The DUF2314 domain-containing protein from Planctomycetota poses a mixed chemical problem: its helices and loops set hydrophobic side chains among charged ones, so a partner must cover the former without stranding the latter. Here a 65-residue minibinder is varied against it, each mutant being built on the running best and compared with it. All complexes are computer models, and the binding outcomes are predictions drawn from them, not measurements.

Target sequence: MHDTLEQQFAQQRFPNGYELVNGVEMHAENPDNFQIPHPVLKKHVVVGHFIELRIDSPRFSIHDDAVEKCFCPTCNGEATKPVLSHTHPATLLPLPKQDVPSRGWGEDFWVRVTERDGEWFRGDVDNPLVEARLHELYQGDVVFFHEDHVLGVHGTHREEIVLGMDATDVETLARWLEEQGG

Starting binder: MTDEELVELLEKKYGSRKKIAEEDGDTIMVIYFDRENDILYIVEMDKDGNIIEEVKKYRFFDPRR

Predicted starting complex, target first:
């Protein structure tokens, strides 16, 4: 029934409006301050590599469309964000402004790639997430994603990736690195 | 340091290289990677192993931090 990675991604849901962040869209919206790996690097990501994703929800935004307080008996107006359960981790409080754009209450996490088919991936979440009770993505869980969601490739894989490239890909990478000031 | 001396050092120190015969058949691209500093080195050689262009180097950096 769920035999393709694309189909499994299409069925993937997170509570409370959480979605994986599309890095290509975020870069397009903020080209100077939100950088992502060049497609030539993402092309060479294979099983066993660690990559970075972000999960985020506009529902917990600090923007004007967010409710200011929760008046349930537990919160009694003390929480500054909507509370969707009666358990209140400290991270439900307003966060300081981050250096990269966020759509809301987002967090970055590492994933070990376990399967790849074209632009589609399956991986295991490699670290505990702070807001897991809100988005229900826990360390060890399976996650499905598109190449466009990849926000980073762990630096320990750079040598292996570069040595796996043909001349055309190396030249593409070199041009990109020069443009990035590297 | 000359490019020949640099390549000799890269061969001894890192050993991580790849040789790619280019489509013209007359040149070889040799790649070294300095994993300590995240530097990609690209060396163009003729079929006799002589360096034919200035050695190029490119540093990775993490734009997201």

Substitutions always refer to the binder.

## Mutant 1

The substitutions are R17->Y, F33->L, F60->L and D62->E. Binder F33 lies against target R158, E159 and V162, and F60 against target L41, R158, V162, L173 and L177. R17 and D62 only graze target L163 and R158, respectively.

By the model's reckoning, this variant is a far weaker binder than the starting design. No reliable binding mode emerges. Losing both aromatic rings is a plausible cause, though no substitution is isolated.

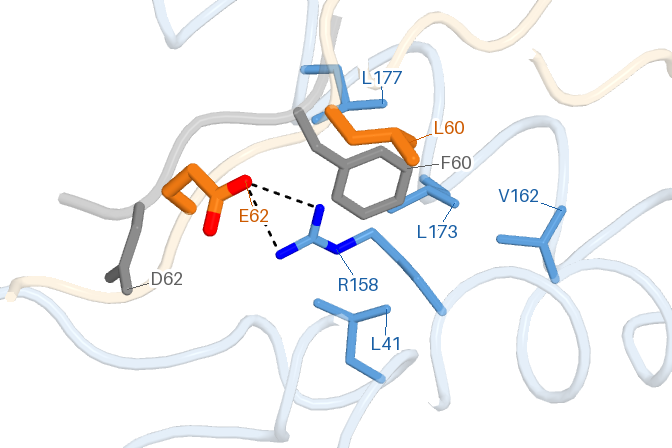
F60->L and D62->E near target L41, R158, V162, L173 and L177, with old side chains gray, new ones orange and target residues blue. Here and below, any dashes link polar atoms that lie close in one sampled model; the description keeps to bonds found in a majority of the models.

## Mutant 2

I31->L changes a strand residue resting on target V170, while F60->E changes the loop residue beside target L41, L173 and L177.

The predicted hold on the target is much looser, and the complex is too uncertain to read. Placing a carboxylate among leucines would probably be costly, although position 31 may contribute.

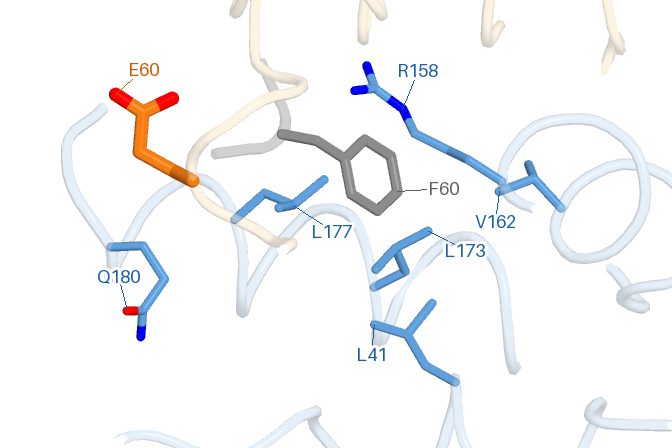
F60->E with target L41, R158, V162, L173 and L177.

## Mutant 3

I42->M alters another strand contact with target V170, and F60->Y adds a hydroxyl to the ring in the same leucine-rich patch.

With these substitutions, the binder is expected to bind far less avidly. M42 meets target A174 instead, and Y60 finds no lasting contact. The patch may lack room or a partner for the hydroxyl, but the methionine could share responsibility.

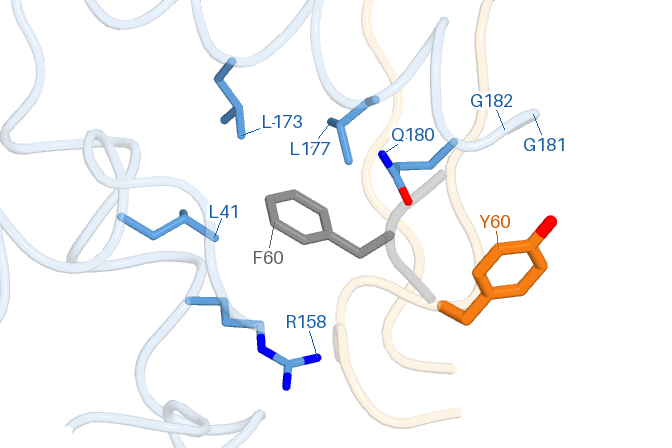
F60->Y with target L41, R158, L173 and L177.

## Mutant 4

I20->M replaces a strand residue touching target D166 and A167. R64->K replaces a tail arginine that pairs with target E52 and D108 and leans on L151.

Set against the running best, this variant's computed binding is markedly inferior, with no dependable pose. Lysine keeps the charge but lacks arginine's broad hydrogen-bonding group; whether this or the flexible methionine matters more is unresolved.

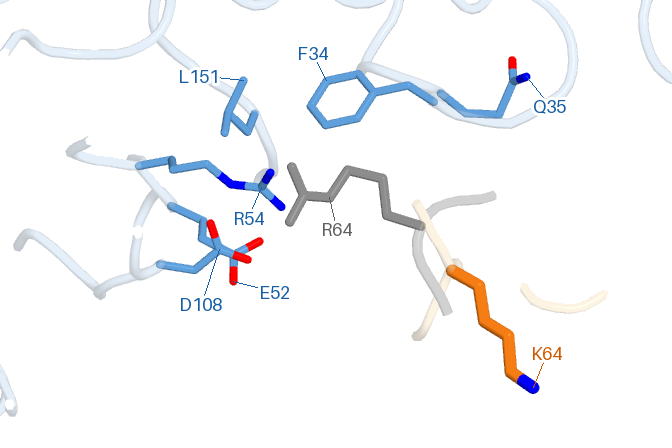
R64->K with target E52, R54, D108 and L151.

## Mutant 5

R59->K is combined with D62->E. Binder R59 makes a backbone hydrogen bond with target G182, and D62 scarcely reaches target R158.

The variant is predicted to bind more strongly, and it becomes the running best. E62 forms a salt bridge with target R158, plausibly through its longer reach, while K59 merely brushes target L177. The tail also shifts: R64 exchanges its salt bridges for hydrogen bonds to target Q35, and R65 settles on target F34. The gain cannot be assigned to either substitution alone.

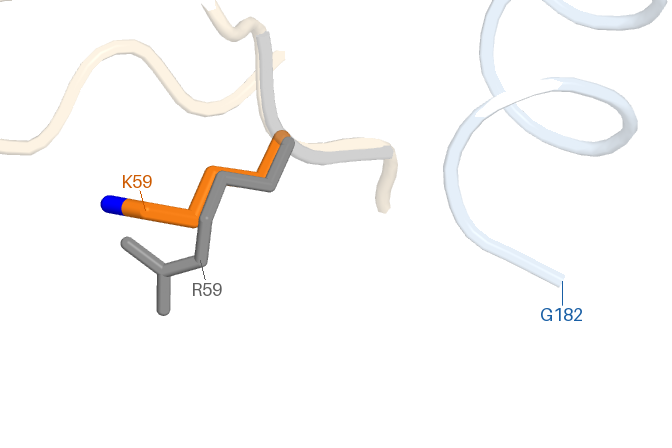
R59->K with target G182.

## Mutant 6

E22->Y changes a strand residue with no persistent target contact, and F60->V shrinks the side chain lying between target L41, V162 and L177.

Versus the running best, the pair is predicted to bind far worse. Y22 reaches target A167, but V60 only skims target R158 and L177. Valine is probably too short for the space, suggesting that hydrophobicity alone is insufficient.

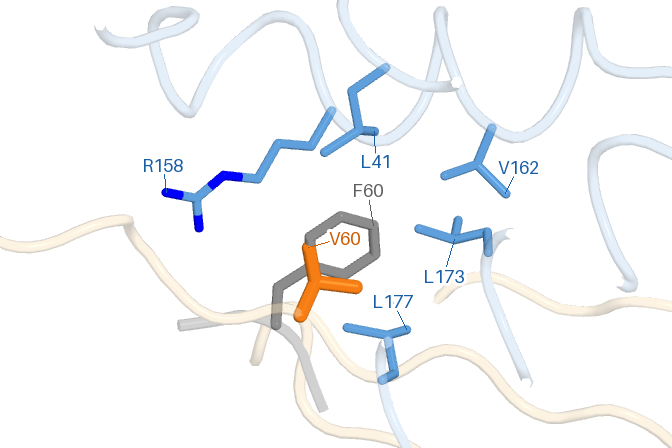
F60->V with target L41, R158, V162, L173 and L177.

## Mutant 7

E22->Y, at the same noncontacting position, now accompanies F33->L, which replaces the strand ring covering target R158, E159 and V162.

The model reckons this a much weaker binder. Y22 makes no stable contact, L33 retains only target E159, and binder F60 loses target L41 and V162. F33 may therefore help seat F60, although harm from Y22 cannot be excluded.

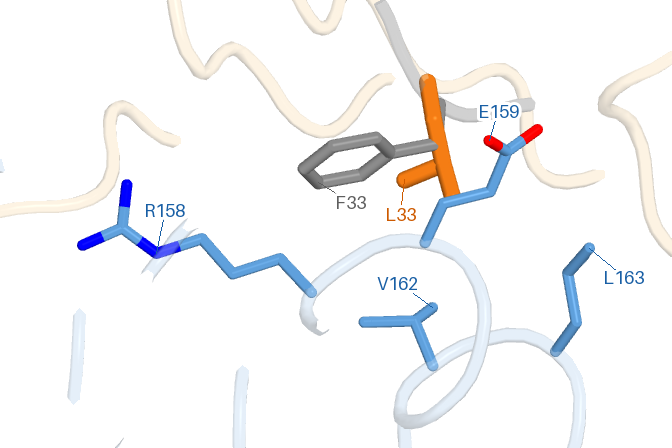
F33->L with target R158, E159, V162 and L163.

## Mutant 8

K56->R changes a strand residue with no regular partner, and P63->L changes a loop residue lying on target Q35 and I36.

The modelled hold is tighter, and both substitutions enter the running best. R56 forms a salt bridge with target E171, and L63 extends the old contacts to target P37 and W176. Added charge pairing and hydrophobic burial may both help. The bridge from binder E62 to target R158 disappears, so it seems dispensable.

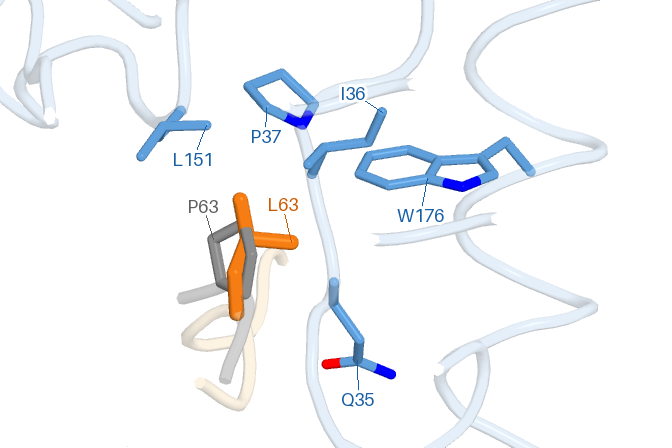
P63->L with target Q35, I36, P37 and W176.

## Mutant 9

K57->R alters a strand position without a sustained contact, while F61->P removes a loop ring resting on target W176, L177 and Q180.

The binder is expected to bind about as before, so the running best stands. R57 grazes target G182 and P61 keeps only target Q180. Unlike its neighbour at position 60, this ring appears replaceable, though shifted contacts around target L163 might compensate.

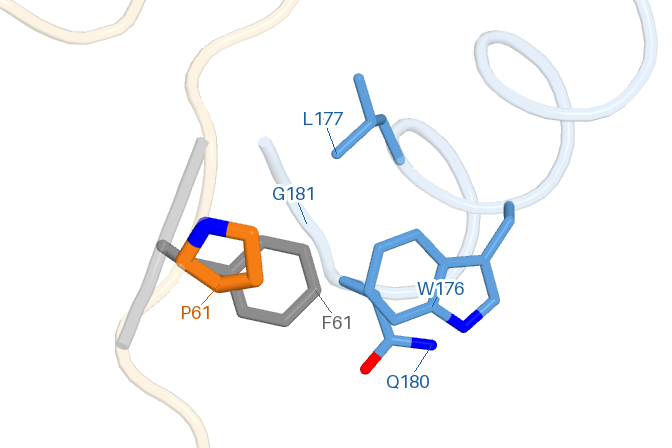
F61->P with target W176, L177, Q180 and G181.

## Mutant 10

S16->L removes a loop hydrogen bond to target E159, and F61->H puts a polar ring where phenylalanine meets target W176, L177 and Q180.

Predicted binding is essentially indistinguishable from that of the running best, which is retained. L16 lies against target L163, while H61 lightly touches target R158, Q180 and G181. Either the old contacts contribute little or the new packing offsets their loss.

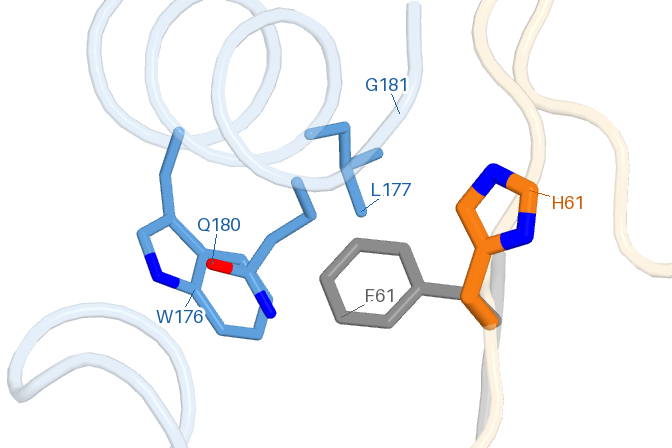
F61->H with target W176, L177, Q180 and G181.

## Mutant 11

The substitutions are R35->K, F60->L, F61->Y and E62->W. Binder R35 pairs with target E159, F60 and F61 cover the region around target L177, and E62 just reaches target Q35.

The variant is predicted to show far weaker binding. K35 touches target E159 without a salt bridge, L60 keeps only target R158 and L177, and Y61 hardly engages. W62 meets target Q180, but binder L63 leaves target I36 and P37. An underfilled patch at position 60 would fit the earlier mutants, without being the only possible cause.

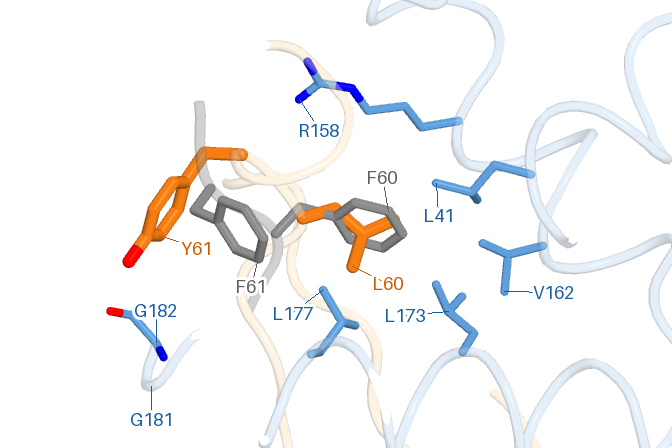
F60->L and F61->Y with target L41, R158, V162, L173 and L177.

## Mutant 12

This mutant combines M29->I, E44->Y, L63->S and R65->V. Binder M29 spans target A167, V170 and E171, and E44 sits near the like-charged E171. L63 covers target Q35 to P37 and W176, while R65 pairs with target E52 and D108 and lies on F34, V100 and L151.

Against the running best, it is computed to bind far worse. Y44 hydrogen-bonds to target E171, but I29, S63 and V65 make little or no contact. Their losses probably outweigh any relief of repulsion, even though binder R64 takes over target D108.

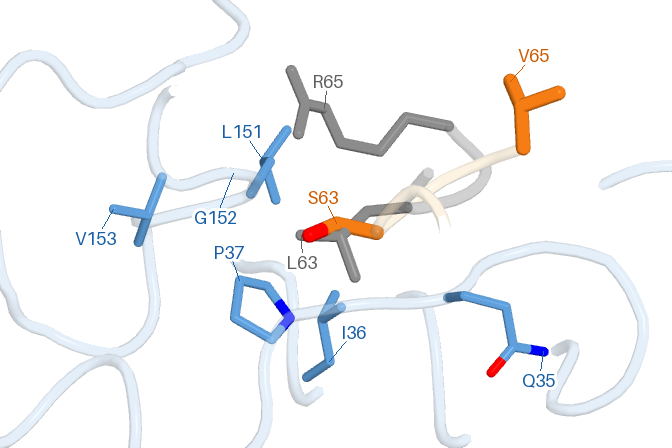
R65->V and L63->S with target Q35, I36, P37, L151 and V153, the old binder laid onto the new pose.

## Mutant 13

D38->G removes a strand salt bridge to target R158, and Y58->I replaces a strand ring lying along target A174, L177 and E178.

By the model's reckoning, the result is a weaker binder. G38 loses contact, whereas I58 keeps the tyrosine's partners. The lost bridge, or glycine's loosening of the strand, is the likelier explanation, although binder E62 pairs with target R158 again.

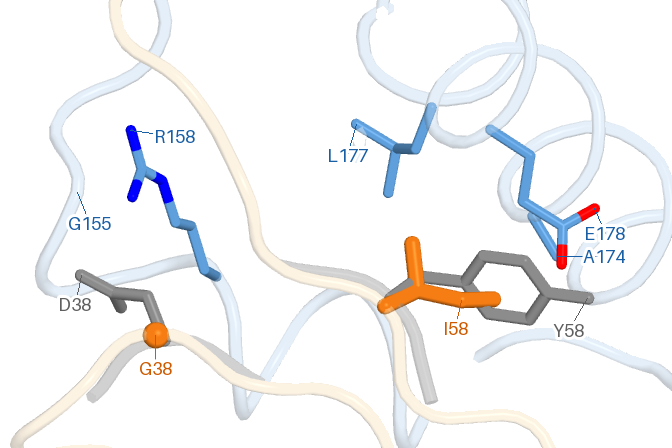
Y58->I and D38->G with target R158, A174, L177 and E178.

## Mutant 14

The substitutions are M29->H, R56->D, L63->F and R64->L. Binder M29 lies on the helix around target V170, R56 pairs with target E171, L63 reaches target P37 and W176, and R64 hydrogen-bonds to target D32 and Q35.

The expected hold is much looser, and no trustworthy pose results. Aspartate facing target E171 would turn attraction into repulsion, but the other substitutions prevent a firm attribution.

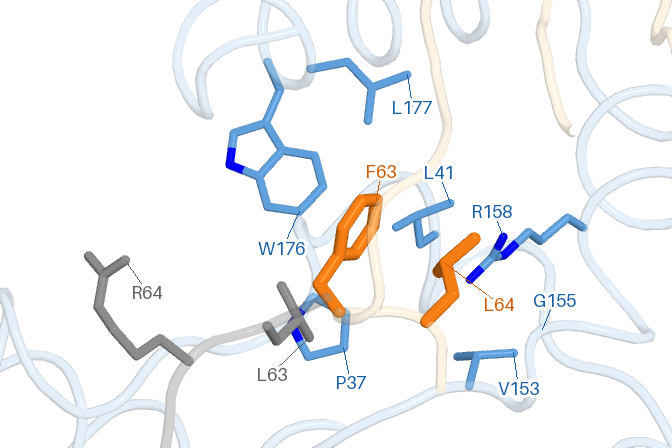
L63->F and R64->L with target P37, L41, V153 and W176.

## Mutant 15

Y14->L, S16->N, E54->P and F61->L are made together. Binder Y14 and E54 have no enduring target contact, S16 hydrogen-bonds to target E159, and F61 rests on target W176, L177 and Q180.

The binder is expected to bind more avidly, and all these substitutions are kept. L14, N16 and P54 stay clear of the target, and L61 moves onto target G181 and G182. Binder K19 replaces K18 against target L163. The contacts do not clearly explain the gain; proline might stiffen its loop.

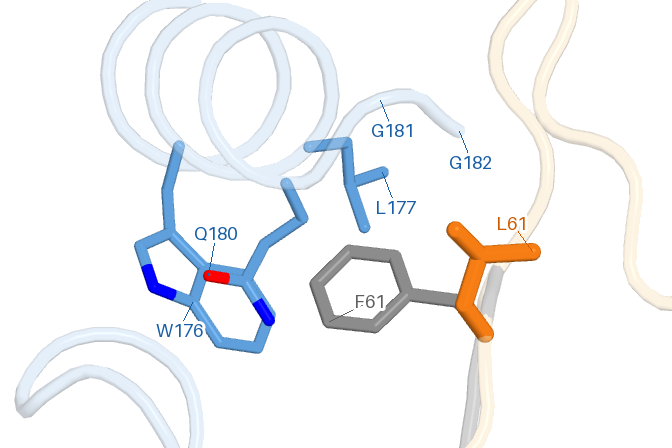
F61->L with target W176, L177, Q180, G181 and G182.

## What the target asks of a binder

Mutant 15 is the best design overall, with a confidently modelled interface and far stronger predicted binding than the start. It carries Y14->L, S16->N, E54->P, K56->R, R59->K, F61->L, D62->E and P63->L.

Final binder: MTDEELVELLEKKLGNRKKIAEEDGDTIMVIYFDRENDILYIVEMDKDGNIIEPVRKYKFLELRR

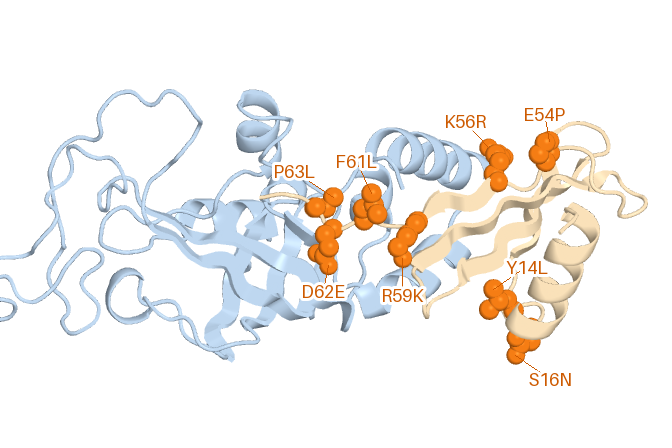
The final complex, with the target pale blue, the binder pale orange and side chains that differ from the start as orange spheres.

The predictions favor a hydrophobic centre with phenylalanine at binder positions 60 and 33, covering target L41, V162, L173, L177 and the side chain of R158. Binder M29, I31, I42 and Y58 continue this surface along the helix bearing target V170 and A174, and L63 reaches target P37 and W176.

Around that centre, the models favor complementary charges: binder D38 for target R158, R17 and R35 for E159, R56 for E171, and R65 for E52 and D108. Backbone hydrogen bonds from binder K59 and R64 secure target G182 and Q35.

Positions 16 and 61 appear tolerant. The changes to avoid are smaller or more polar residues at 60, leucine at 33, and removal of the charged partners or of the tail's packing. Because every substitution comes with others, these preferences remain inferences, best supported at position 60.